Nanobody design against an IS110 family transposase

The target was a bacterial IS110 family transposase, possibly a single domain of it.

Target sequence: MIENLKTIPGVSSKTIAAVISECGDLSRFKTPIKFIGYLGLFPTENSSGNSKSTGHLSKRGSSLAKHALYMASVSCLLHNKELKQYYDTKKSQGKSKQEGIIAVARKLATIIYSIFRYNTPYDPSRVFSKS

Starting nanobody sequence: EVQLQASGGGLVQAGGSLRLSCAASRSLDDVVLAGWYRQAPGKQRELVASIFGGTNIYYPDSVKGRFAISRDNAENTVYLQMNSLKPEDTAVYYCNTVTFDGQEFWGQGTQVTVSS

Modelled complex:
Amino acid sequence: MIENLKTIPGVSSKTIAAVISECGDLSRFKTPIKFIGYLGLFPTENSSGNSKSTGHLSKRGSSLAKHALYMASVSCLLHNKELKQYYDTKKSQGKSKQEGIIAVARKLATIIYSIFRYNTPYDPSRVFSKS
Amino acid sequence: EVQLQASGGGLVQAGGSLRLSCAASRSLDDVVLAGWYRQAPGKQRELVASIFGGTNIYYPDSVKGRFAISRDNAENTVYLQMNSLKPEDTAVYYCNTVTFDGQEFWGQGTQVTVSS
Repeated sequence: MIENLKTIPGVSSKTIAAVISECGDLSRFKTPIKFIGYLGLFPTENSSGNSKSTGHLSKRGSSLAKHALYMASVSCLLHNKELKQYYDTKKSQGKSKQEGIIAVARKLATIIYSIFRYNTPYDPSRVFSKS
Repeated sequence: EVQLQASGGGLVQAGGSLRLSCAASRSLDDVVLAGWYRQAPGKQRELVASIFGGTNIYYPDSVKGRFAISRDNAENTVYLQMNSLKPEDTAVYYCNTVTFDGQEFWGQGTQVTVSS
């Protein structure tokens, strides 16, 4: 599992250690969306005044793992061709630089979850096909 | 390149307060992540506060409720307000920034000493 996470270009052993030390066994999250939510990587989407999103924020929304994922996401813009392209797509859709990096962080968390849960190395053809 | 100048350290008695400043030589608009780290003699450098963008803030439990990070784009400065200081907070404090293009910059550090 840890060796498979190291195959992600742009992700360091320090990033992996931070995620695992804060989150433990990622298989305890039933879906990647629950893992992303635990990390607090979803922005508040509803601004109409009756949103529940603030009521379900994880206590760990500002965690070492979240910090480490932001660092890794910026690194991926330099070292991971597929995540750089993902970022560029978000920017072409009108996202700010910051919104683009948050989107990369969510995608990276999904990749980390999948590699951990299925014990497979990073495979960009499975992650980014048709996307 | 970005140059960072950390200041505001000093000697303070337990229970006291200090405010650290990290002045950047260029606009913070290019900075996506800023943070404060500390290193005590014989220990690993540890993160004590970070801010992603303007509002996504992290503190470890050891300082949560006592330390507050903020950034001021008009002054090109990142701050660390440290309250209720303990002897265990004695360390060299370093500021750090990461730009949107992935460049990481470090200040030279400022000594904080908390006497019992």

The site was largely helical. Target Tyr70, Met71, Val74, Ile101 and Ile102 offered hydrophobic surface, while Ser62, Ser63, Lys66, His67, Lys97 and Gln98 supplied polar groups. Every structure and binding outcome described here was computed, and none was measured. Each candidate carried several nanobody substitutions and was compared with the running best, initially the starting design.

Candidate 1 changed Gly53 to Thr, Asn56 to Ala and Ile57 to Trp in CDR2, and Asp101 to Ser in CDR3. With these made, binding was predicted to be far poorer. The backbone of Ile57 had hydrogen-bonded to target Ser62, while the other three only grazed the target. No reliable pose emerged, so the new contacts were unknown.

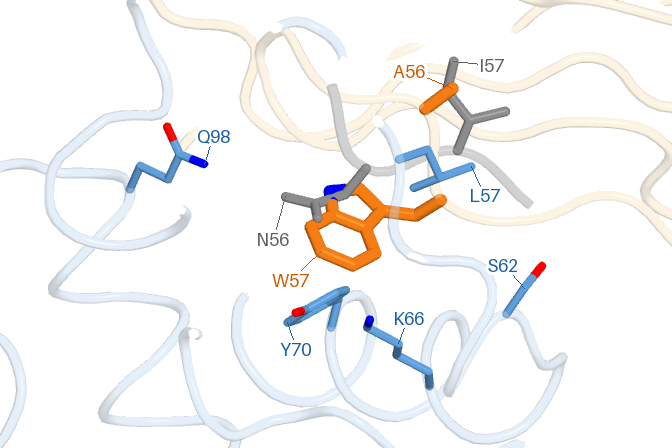
Ile57 to Trp and Asn56 to Ala near target Ser62, Lys66 and Tyr70, with old side chains gray, new ones orange and target residues blue. In every panel, a dashed line is a polar contact in that particular model; the text counts only contacts that most of the models share.

Candidate 2 modeled Ser50 to Thr in CDR2 with Phe100 to Trp and Gly102 to Leu in CDR3, and these appeared to impair binding severely. Ser50 had hydrogen-bonded to target His67, and Phe100 had rested against target Lys97, Gln98 and Ile101. All three replacements were larger, so crowding was plausible, though the complex was too uncertain to show it.

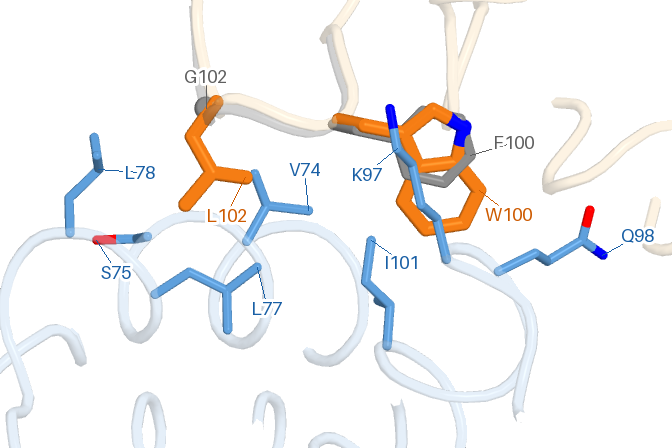
Phe100 to Trp and Gly102 to Leu, overlaid on the earlier pose near target Val74, Leu78 and Ile101.

In candidate 3, Leu33 to Val in CDR1, Tyr58 to Arg in CDR2 and Val98 to Ile in CDR3 were expected to weaken the complex greatly. Leu33 and Val98 had both met target Met71, and Tyr58 had lain along target Ser62, Ser63 and Leu64. Trading that ring for a flexible, charged chain may have cost packing.

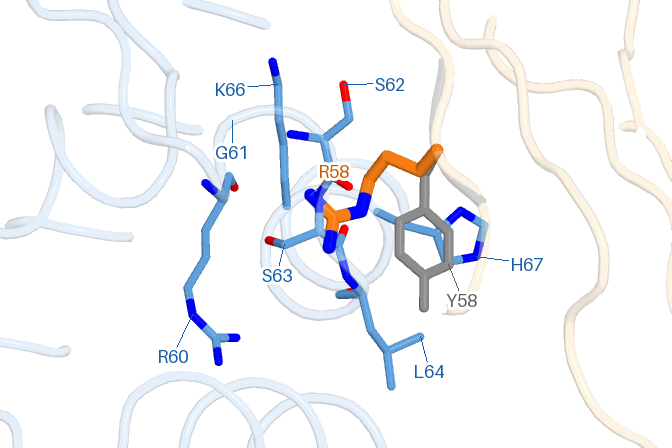
Tyr58 to Arg, overlaid on the earlier pose near target Ser62, Ser63 and Leu64.

What Phe52 to Leu, Ile57 to Val and Tyr58 to Arg produced in candidate 4 was much weaker predicted binding. Phe52, in CDR2, had nestled among target Tyr70, Gln98, Ile101 and Ile102. Leucine perhaps could not cover that surface as a ring did, but Arg58 was again an alternative explanation.

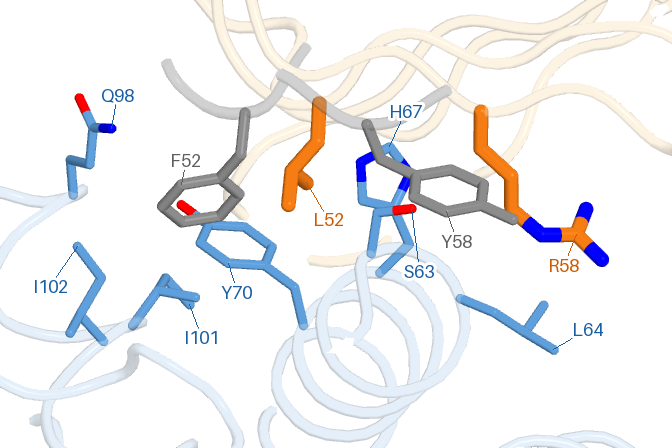
Phe52 to Leu and Tyr58 to Arg with target Ser63, His67, Tyr70 and Ile101.

Evaluating candidate 5, with Gly53 to Glu, Phe100 to Leu, Gly102 to Tyr and Glu104 to Ser, suggested far poorer computed binding. Only Phe100 had made substantial contact; Gly102 had brushed target Val74 and Leu78, and Glu104, also in CDR3, target Met71. Losing the ring or restricting the loops at their glycines could have mattered.

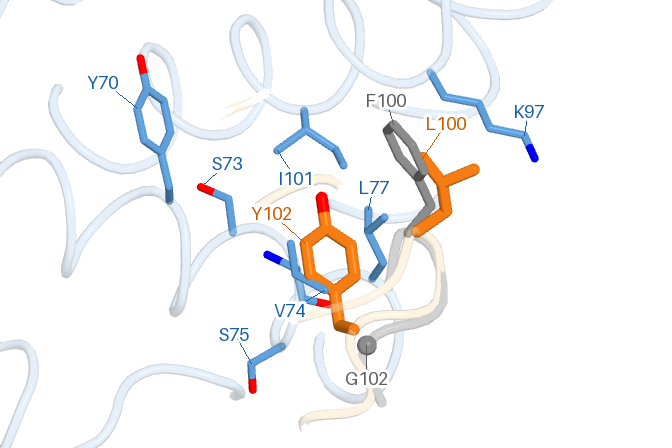
Gly102 to Tyr and Phe100 to Leu, superimposed on the earlier pose near target Val74, Lys97 and Ile101.

When Leu33 to Met, Ser50 to Thr and Phe52 to Leu were made in candidate 6, binding was predicted to be much poorer. Though chemically mild, they simultaneously altered the partners of target Met71, His67 and Tyr70. The nanobody could not be placed with confidence, hinting that shape mattered as well as chemical class.

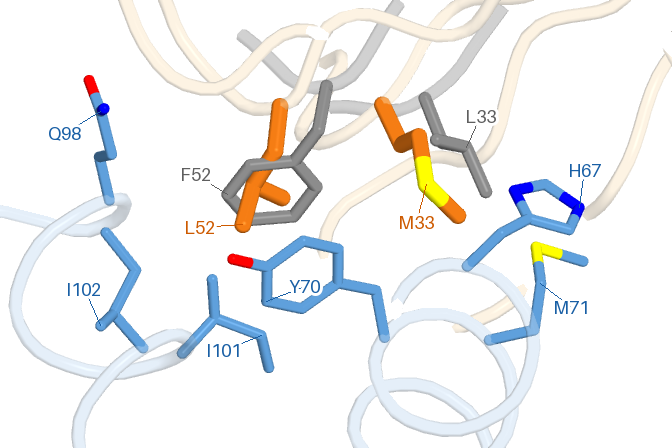
Phe52 to Leu and Leu33 to Met with target Tyr70, Met71 and Ile101.

Modeled in candidate 7 were Leu33 to Gln, Asp101 to Glu and Gly102 to Thr, which appeared to impair binding greatly. The two CDR3 residues had only skimmed the surface around target Leu78. Glutamine would bring a polar amide to the hydrophobic contact with target Met71, a possible mismatch.

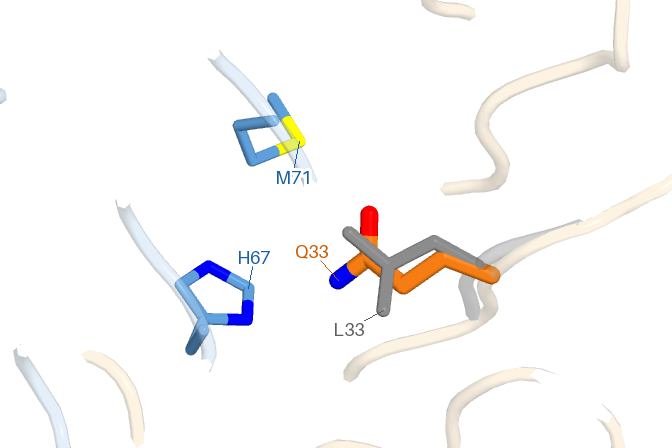
Leu33 to Gln, overlaid on the earlier pose near target His67 and Met71.

For candidate 8, Gly53 to Glu, Ile57 to Leu and Phe100 to Pro were expected to weaken the complex sharply. Proline removed the ring that had covered target Lys97 and Ile101 and may also have bent CDR3, although no dependable structure was available to check this.

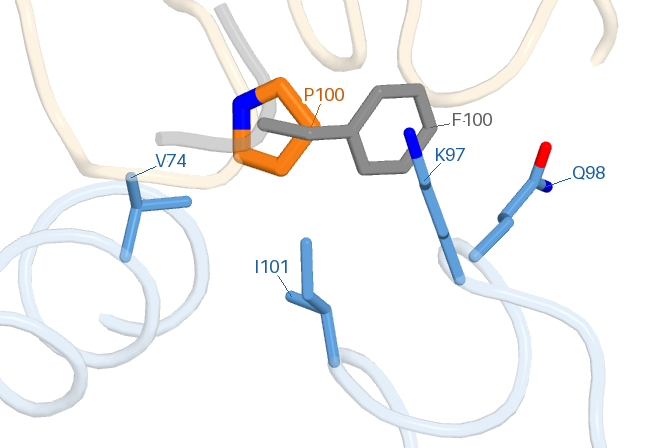
Phe100 to Pro, superimposed on the earlier pose near target Lys97, Gln98 and Ile101.

In candidate 9, Leu33 to Arg, Ser50 to Met, Gly53 to Leu and Glu104 to Pro produced far weaker modeled binding. Plausible costs included a charge beside target Met71 and loss of the hydroxyl that had partnered target His67.

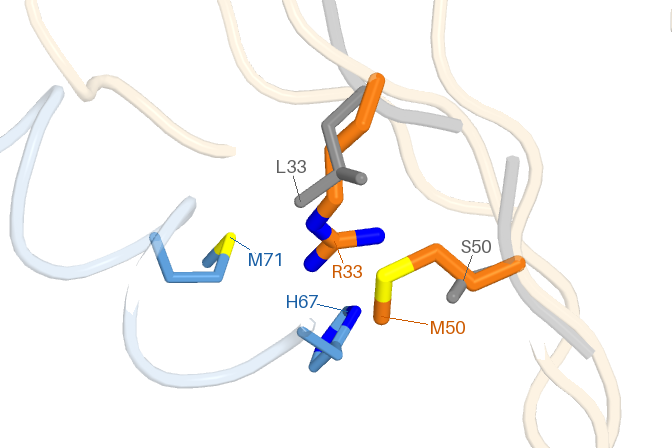
Leu33 to Arg and Ser50 to Met, overlaid on the earlier pose near target His67 and Met71.

Assessing Phe52 to Tyr, Phe100 to Met and Asp101 to Tyr in candidate 10 suggested much poorer predicted binding. Both phenylalanines had leaned on target Ile101. One gained a hydroxyl that might be costly to bury, and the other lost its flat ring.

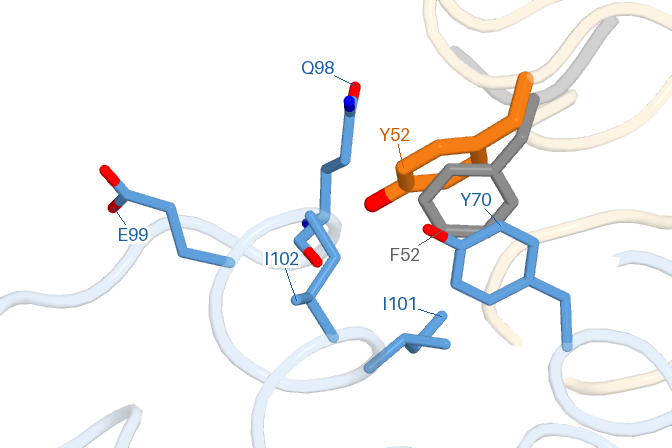
Phe52 to Tyr, placed on the earlier pose near target Tyr70, Gln98 and Ile102.

With Ser50 to Asn, Thr99 to His and Phe100 to Tyr made in candidate 11, binding was expected to be far poorer. Asparagine may have misaligned the hydrogen bond to target His67, while histidine added bulk where CDR3 had grazed target Val74. Without a trustworthy pose, the cause stayed open.

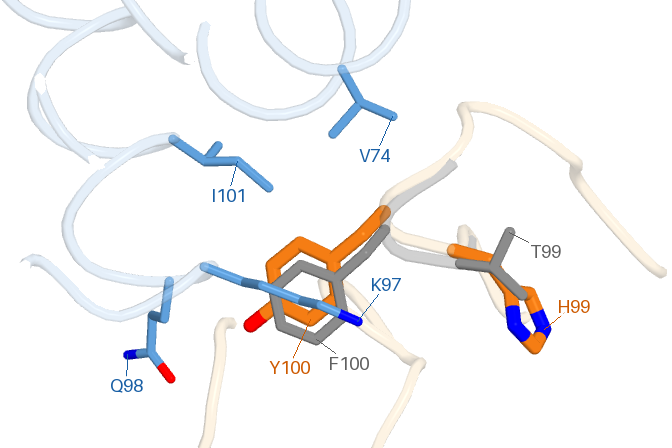
Phe100 to Tyr and Thr99 to His, overlaid on the earlier pose near target Val74, Lys97 and Ile101.

Candidate 12 modeled Leu33 to Phe, Phe52 to Ile and Glu104 to Ser, which appeared to impair binding severely. A ring was added at the position facing target Met71 and removed from the one facing Tyr70 and Ile102. Keeping both positions hydrophobic did not suffice in this combination.

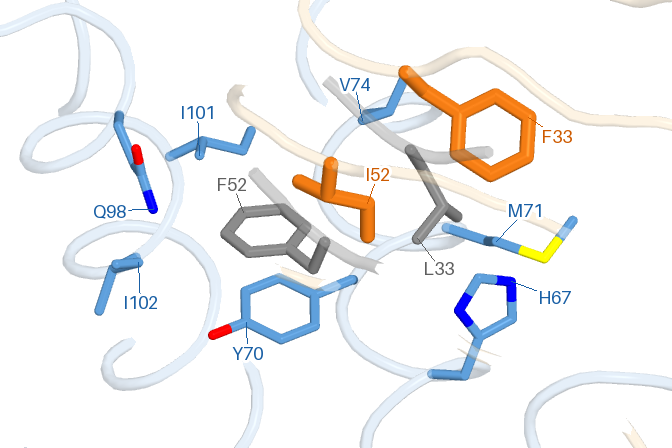
Phe52 to Ile and Leu33 to Phe with target Tyr70, Met71 and Ile102.

In candidate 13, Val32 to Thr, Leu33 to Phe, Ser50 to Gly and Gly102 to Ile were expected to weaken the complex greatly. Val32, in CDR1, had contacted target Ile101 and became more polar, while glycine left no side chain for target His67. Like every candidate before it, this one lacked a reliable pose, and the starting design remained the running best.

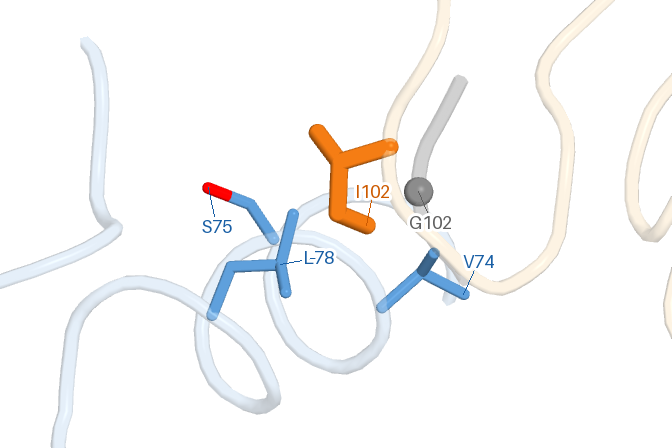
Gly102 to Ile with target Val74, Ser75 and Leu78.

What Leu33 to Ile, Tyr58 to Phe and Phe100 to Tyr produced in candidate 14 was tighter predicted binding. Ile33 kept target Met71 and added Tyr70. Phe58 kept target Ser62, Ser63 and Leu64 and added His67. Tyr100 held target Lys97 and Ile101, though not Gln98. The broader packing at positions 33 and 58 plausibly helped, but no substitution was isolated. Tyr100 had also appeared in candidate 11, so it was evidently tolerable in different company. All three were carried forward.

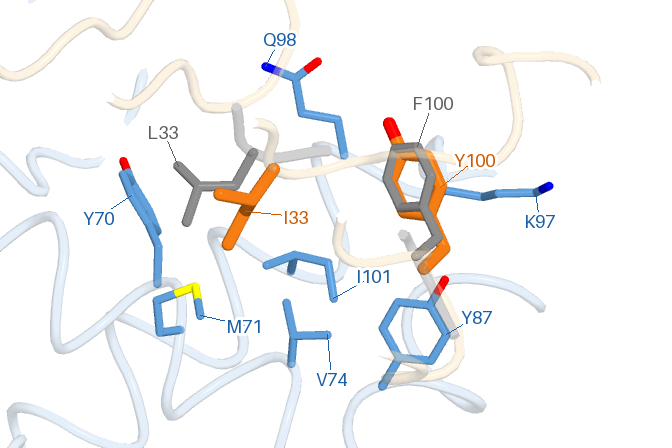
Phe100 to Tyr and Leu33 to Ile with target Tyr70, Met71, Lys97 and Ile101.

Evaluating Asn56 to Phe, Val98 to Ala and Asp101 to Gly in candidate 15 suggested better computed binding than the running best. Asn56 had by then formed a hydrogen bond to target Tyr70, whereas Phe56 only brushed Lys66 and Tyr70. Ala98 kept target Met71 but lost Val74, and Gly101, like the aspartate, grazed target Leu78. Nanobody Glu104 now settled against target Met71. Smaller side chains may have let CDR3 adjust, but the contacts did not clearly explain the gain. This became the running best.

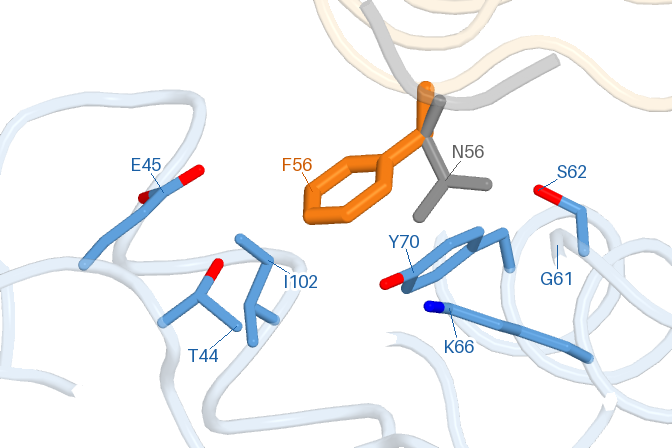
Asn56 to Phe with target Lys66 and Tyr70.

When Gly54 to Glu, Phe56 to Gln, Ile57 to Thr and Tyr59 to Phe were made in CDR2 for candidate 16, binding was predicted to be better. Gln56 hydrogen-bonded to target Lys66, whose amino group probably suited an amide better than a ring. Positions 54 and 57 had no lasting contact before or after, Phe59 gained a light touch on target Ser63, and Phe58 renewed its packing against target His67. The new hydrogen bond was a plausible contributor, though never tested alone. All four substitutions were kept.

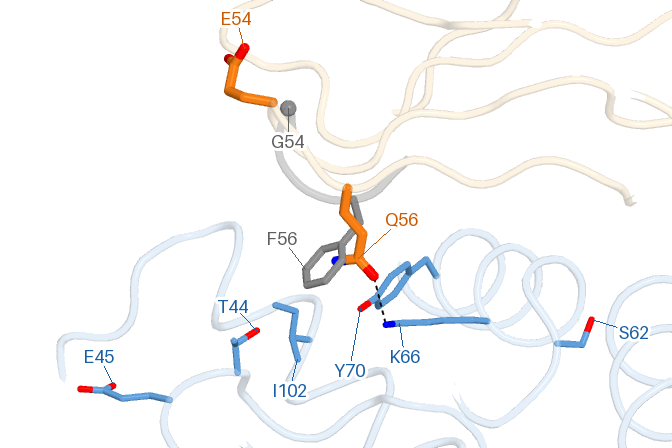
Phe56 to Gln and Gly54 to Glu with target Glu45, Lys66 and Tyr70.

Candidate 16 was the overall best, combining the substitutions of candidates 14, 15 and 16. It was predicted to bind far better than the starting design, with moderate confidence in the modeled interface.

Final nanobody sequence: EVQLQASGGGLVQAGGSLRLSCAASRSLDDVVIAGWYRQAPGKQRELVASIFGETQTFFPDSVKGRFAISRDNAENTVYLQMNSLKPEDTAVYYCNTATYGGQEFWGQGTQVTVSS

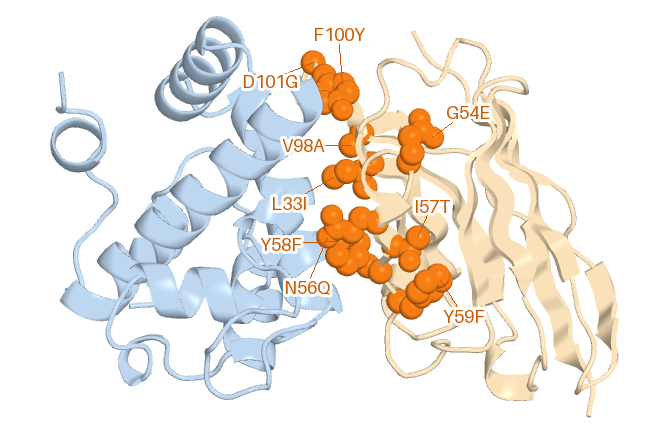
The whole final complex, with the target pale blue, the nanobody pale orange and side chains that differ from the start as orange spheres.

The predictions favored a closely fitted hydrophobic center. In the final model, nanobody Phe52 met target Tyr70, Gln98, Ile101 and Ile102, branched Ile33 met target Tyr70 and Met71, and small Ala98 met target Met71 and, once again, Val74. Aromatic rings were also favored at nanobody position 58, against target Ser63, Lys66, His67 and Tyr70, and at position 100, against target Lys97, Gln98 and Ile101. Polar partners completed the fit: Ser50 and framework Tyr37 hydrogen-bonded to target His67, and Gln56 to target Lys66. Framework Leu47 added packing on target His67, as Glu104 did on target Met71.

The predictions disfavored candidates that replaced nanobody Ser50 or Phe52, enlarged Gly53 or Gly102, put arginine at 58, put a polar or charged residue at 33, or removed the aromatic ring at 100. Each of these came with other substitutions, so they marked risks to avoid and did not establish individual causes.